Client: The target is a DUF167 family protein from an unclassified Devosia. Its sequence: MPTSFEPTLPWRIDAAGLTLLVRVLPNAGRTALDEIMVLGDGRAALKLRVAAIPDKNKANDAVIAVLAQAMGISRSALRITSGATARLKTLHIAGDGPVLAARLAAALPASRDKTSH

My starting nanobody, numbered sequentially along its chain: QVQLVESGGGLVQAGGSLRLSCAASGFDFLNYGIAWYRQAPGKEREWVAAIYGGVGLTRYADSVKGRFTISRDNAKNTVYLQMNSLKPEDTAVYYCNVRENGFDPKREEYWGQGTQVTVSA

Where is the site?

Consultant: It spans a loop near the target's N-terminus, neighboring strands and some helical surface. All structures here are modeled, so every binding effect is a prediction, not a measurement.

Client: True or false: a mutant with N to D at position 31 and F to Y at position 103 would outperform my starting binder.

Consultant: False, it is predicted to underperform badly. Originally, N31 in CDR1 hydrogen-bonds to target I13's backbone, and F103 in CDR3 rests against target W11, T19 and L21. The added charge or hydroxyl may disturb these contacts, but no reliable pose emerges.

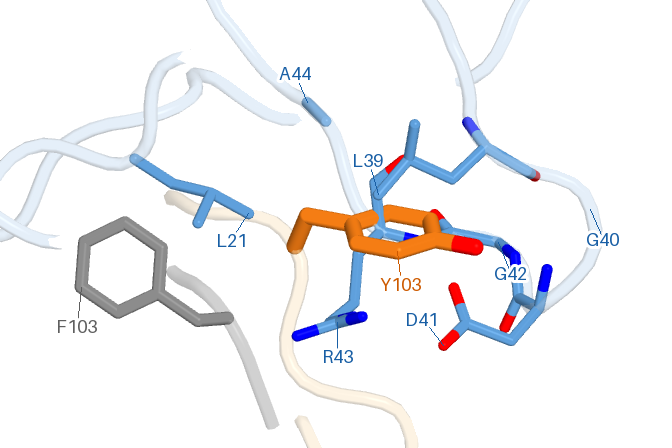
F to Y at position 103, overlaid on the earlier pose near target L21 and R43, with the old side chain gray, the new orange and target residues blue. In every panel, a dashed line is a polar contact in that particular model; the text goes by what most predictions agree on, which may be fewer bonds.

Client: Do Y to T at position 52 and F to V at position 103 make a better binder?

Consultant: No, a far worse one is predicted, with no dependable placement. Y52 in CDR2 covers target P7, T8 and L9, so shrinking both aromatics probably sacrifices packing.

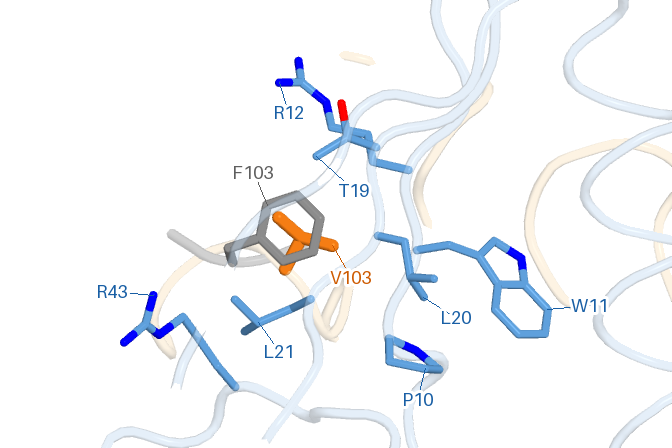
F to V at position 103, near target W11, T19 and L21.

Client: With Y to S at position 52 and G to R at position 102, would it lose grip?

Consultant: Yes, its predicted grip loosens sharply, leaving the pose uncertain. Binder G102 pairs backbone to backbone with target L9. Arginine may crowd that approach, while serine removes the ring covering the loop.

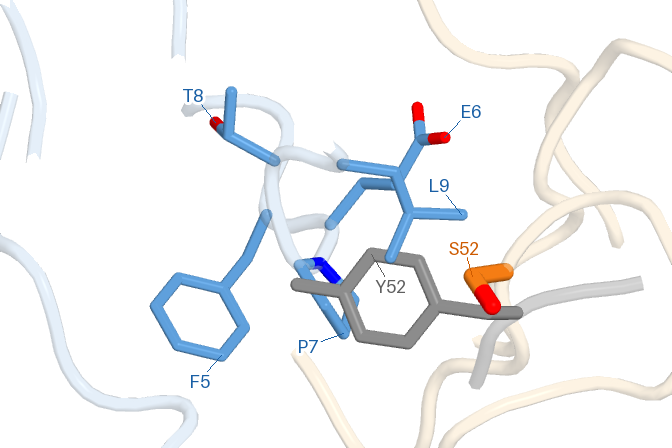
Y to S at position 52, near target P7, T8 and L9.

Client: True or false: Y to F at position 52 with F to M at position 103 would outperform the start.

Consultant: True, it is predicted to, and becomes the best design so far. Binder F52 keeps the same loop contacts without the hydroxyl. M103 retains target W11, T19 and L21 and adds P10 and R12, perhaps because a flexible chain fits better. Binder G102 gains a hydrogen bond to target T8. Neither substitution can be credited alone.

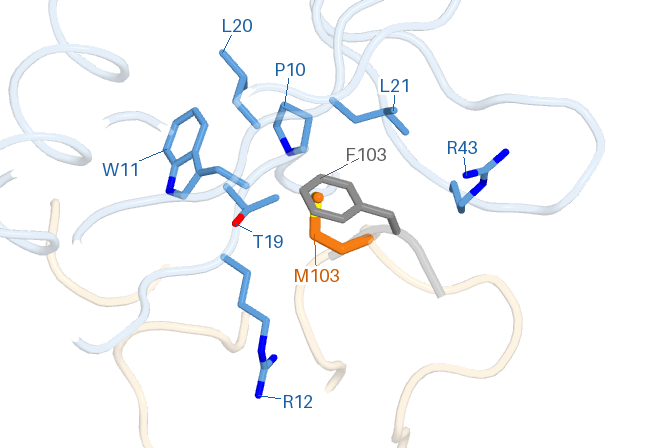
F to M at position 103, near target P10, W11 and R12.

Client: Does adding G to A at position 33 and A to N at position 50 make a better binder?

Consultant: Yes, by prediction, and this mutant becomes the best design so far. Neither original residue makes steady contact. Now A33 in CDR1 grazes target E6, while N50 in CDR2 hydrogen-bonds to E6 and the target's P7 backbone. Its amide plausibly complements binder Y37 and R99, which also engage that glutamate.

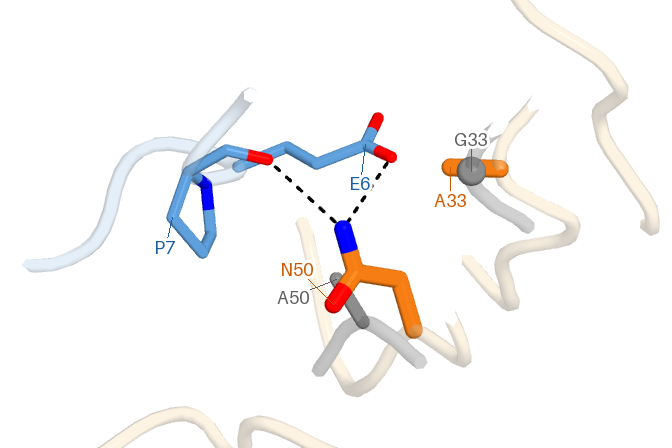
A to N at position 50 and G to A at position 33, near target E6 and P7.

Client: Would that design lose grip with F to Y at position 52 and M to F at position 103?

Consultant: Yes, its modeled grip loosens greatly. Restored Y52 hydrogen-bonds to target P7's backbone, and F103 trades target R12 for R43. The binder shifts and its Y37 loses target E6, suggesting the new contacts cannot repay the disruption.

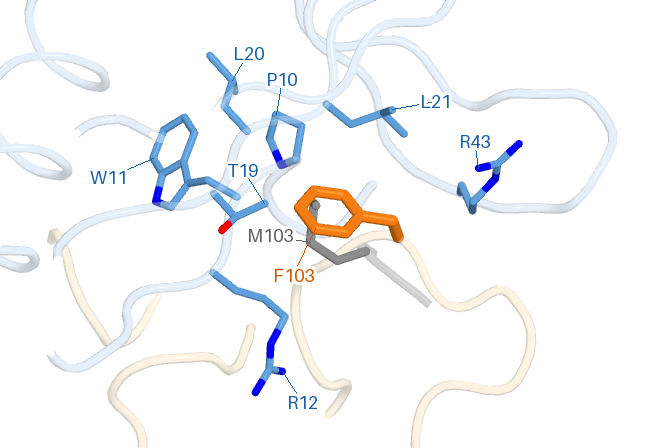
M to F at position 103, near target W11, R12 and R43.

Client: True or false: N to D at position 97 with G to N at position 102 would outperform the best design so far.

Consultant: False, far weaker binding is expected. Binder G102's backbone bonds to target T8, L9 and A44 give way to glancing contacts in a shifted pose, suggesting little room for a side chain. Binder N97 brushes target E6, whereas D97 does not, possibly through charge repulsion.

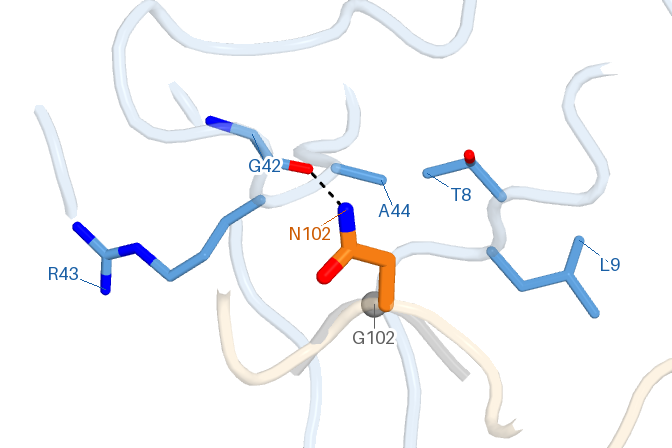
G to N at position 102, near target T8, L9 and A44.

Client: Do F to S at position 52 and M to E at position 103 improve the binder?

Consultant: No, it is predicted to be much worse, with no trustworthy pose. Serine probably cannot cover the target's loop, and glutamate brings charge where methionine meets target W11 and L21.

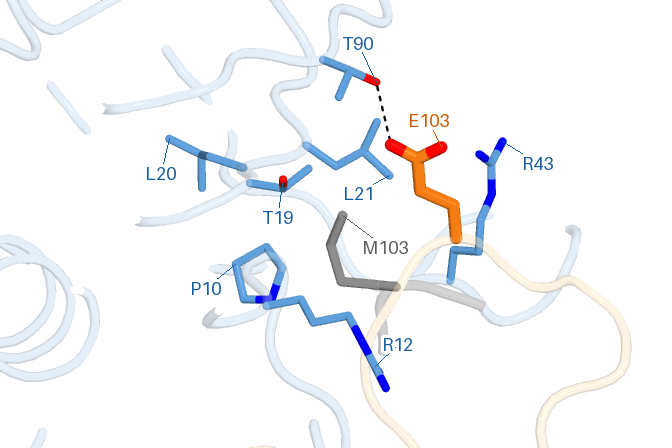
M to E at position 103, near target P10, R12 and L21.

Client: Would N to W at position 50 and F to Y at position 52 loosen its grip?

Consultant: Yes, severely, in the prediction. Binder W50 lies against target F5 and P7 without asparagine's hydrogen bonds, while Y52 leaves target P7 and T8, touching L9 and W11. Binder Y37 and W47 lose target E6, so bulk may disrupt that polar cluster.

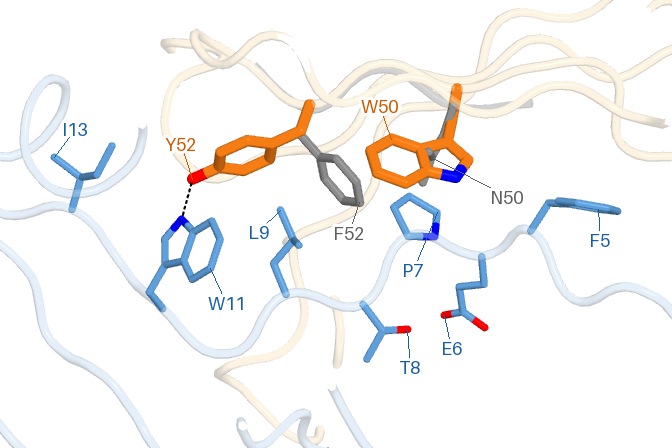
N to W at position 50 and F to Y at position 52, near target F5, E6, P7 and L9.

Client: True or false: N to F at position 50 with V to L at position 55 would outperform the best design so far.

Consultant: False, computed binding falls far short. In CDR2, L55 keeps target A101 and exchanges A105 for W11 and A102. F50 meets target F5 and P7, but its ring cannot replace the amide's hydrogen bonds, a likely cost.

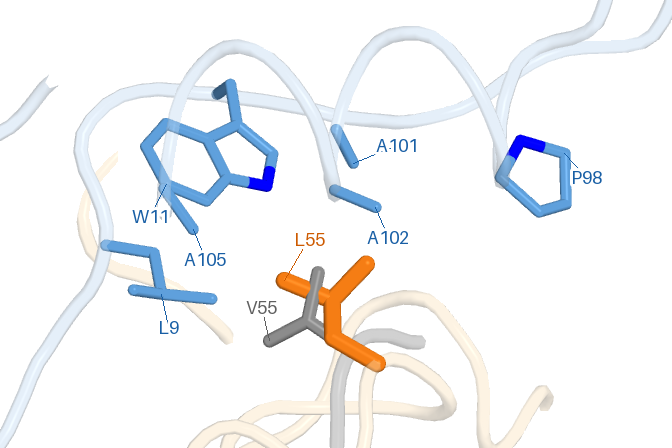
V to L at position 55, near target W11, A101 and A102.

Client: Do L to I at position 30 and A to S at position 35 make a better binder?

Consultant: No, a worse one is predicted. In CDR1, I30 keeps leucine's contact with target I13, while S35 loses alanine's faint touch on target E6. Binder N50's hydrogen bond to that glutamate also disappears, so the harm may be indirect.

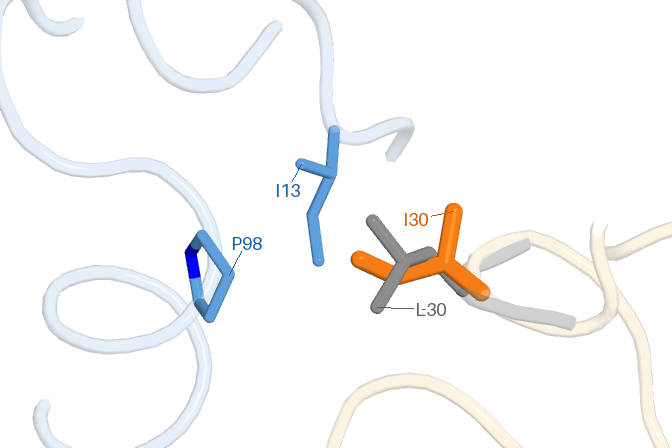
L to I at position 30, near target I13 and P98.

Client: With N to T at position 50 and F to V at position 52, would it lose grip?

Consultant: Yes, a much looser grip is expected. The pose moves, with binder T50 only skimming target F5, and V52 target L9. These shorter, branched side chains seem unable to maintain the earlier hydrogen bonds and packing.

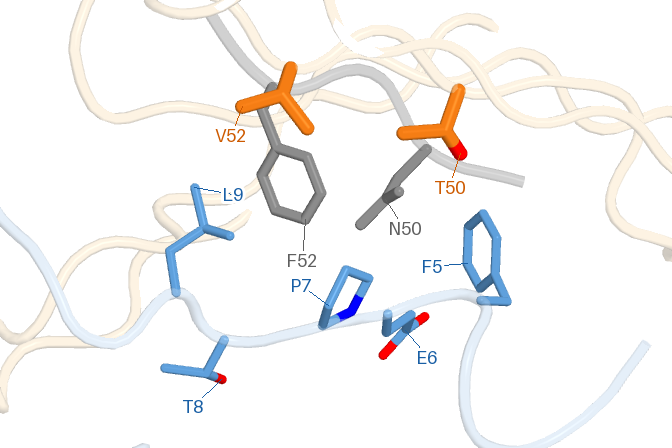
N to T at position 50 and F to V at position 52, along target F5 through L9.

Client: True or false: N to R at position 31 with R to N at position 107 would outperform the best design so far.

Consultant: False, predicted binding is far poorer. Binder N31's hydrogen bond to target I13 and binder R107's to target T8 are both at stake, and target R12 might repel the new arginine. Without a credible pose, the cause stays uncertain.

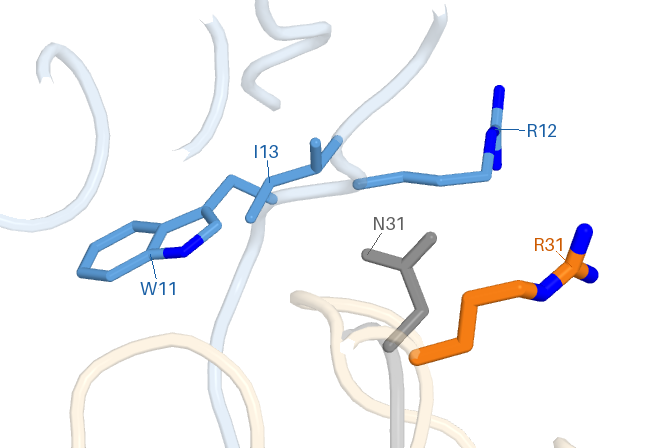
N to R at position 31, overlaid on the earlier pose near target R12 and I13.

Client: Do L to K at position 30 and A to L at position 35 improve the binder?

Consultant: No, modeled binding worsens. Binder K30 still touches target I13, and L35 reaches target P7, but binder W47 and N50 lose target E6. The larger leucine may crowd that cluster.

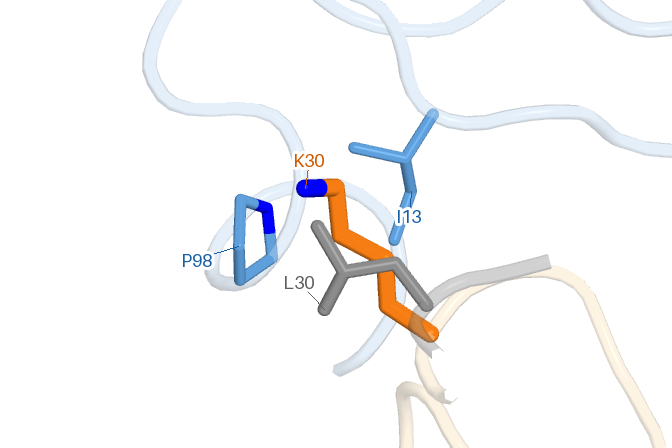
L to K at position 30, near target I13 and P98.

Client: Would R to H at position 99 and N to L at position 101 cost it grip?

Consultant: Yes, its predicted grip weakens greatly and the pose shifts. In CDR3, the shorter, mostly neutral H99 loses arginine's salt bridge to target E6. Binder L101 contacts target T8 and L9, but its side chain cannot reproduce asparagine's hydrogen bond to target W11's backbone.

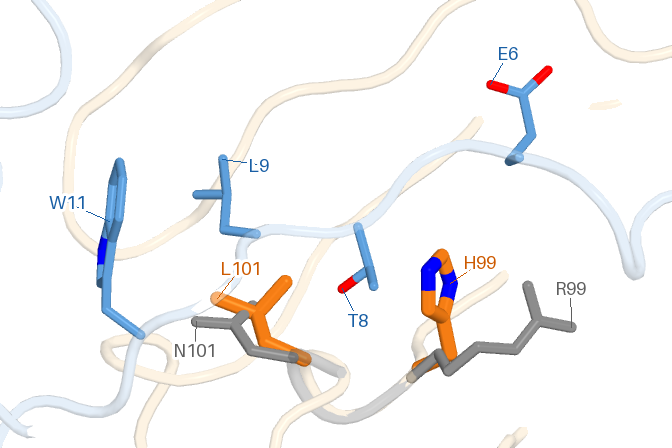
R to H at position 99 and N to L at position 101, near target E6, L9 and W11.

Client: True or false: R to M at position 59 with M to N at position 103 would outperform the best design so far.

Consultant: False, it is expected to bind far less well. M59 in CDR2 preserves arginine's contact with target P7. However, the binder shifts and N103 abandons methionine's patch for target R43 and A44, probably being too short and polar for it.

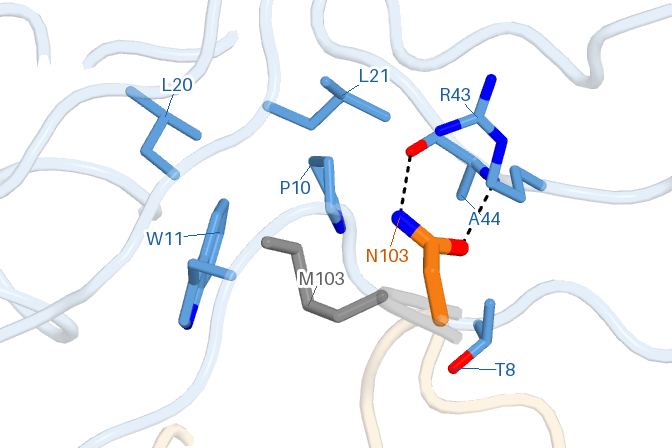
M to N at position 103, near target W11, R43 and A44.

Client: Which design is best overall?

Consultant: The one combining G to A at position 33, A to N at position 50, Y to F at position 52 and F to M at position 103. Its interface is modeled confidently, and its predicted binding far exceeds the start's. Its sequence: QVQLVESGGGLVQAGGSLRLSCAASGFDFLNYAIAWYRQAPGKEREWVANIFGGVGLTRYADSVKGRFTISRDNAKNTVYLQMNSLKPEDTAVYYCNVRENGMDPKREEYWGQGTQVTVSA

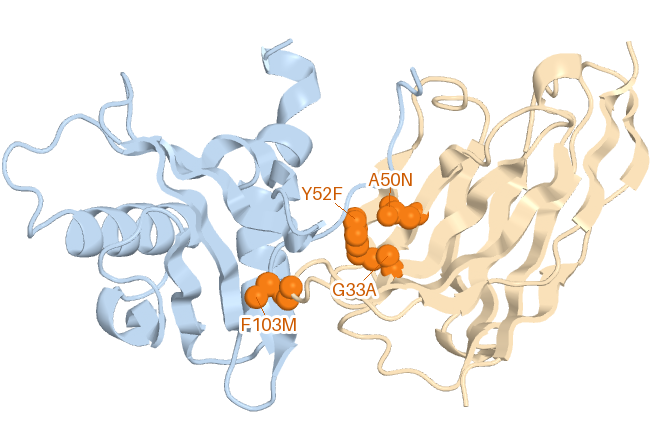
The final complex, target pale blue and binder pale orange, with side chains that differ from the start as orange spheres.

Client: What does this target want from a binder?

Consultant: The predictions favor surrounding target E6 with polar partners: binder Y37, N50 and positively charged R99. They favor nonpolar packing alongside, with binder F52 over target P7 through L9 and flexible M103 against target W11 and L21. Tiny G102 and the amides of binder N31 and N101 supply hydrogen bonds to the target's backbone.

They disfavor aromatics at binder position 50, small residues at 52, larger ones at 102, polar ones at 103, and changes that disturb the contacts around target E6. Because the substitutions come in pairs, each single-position preference remains an inference.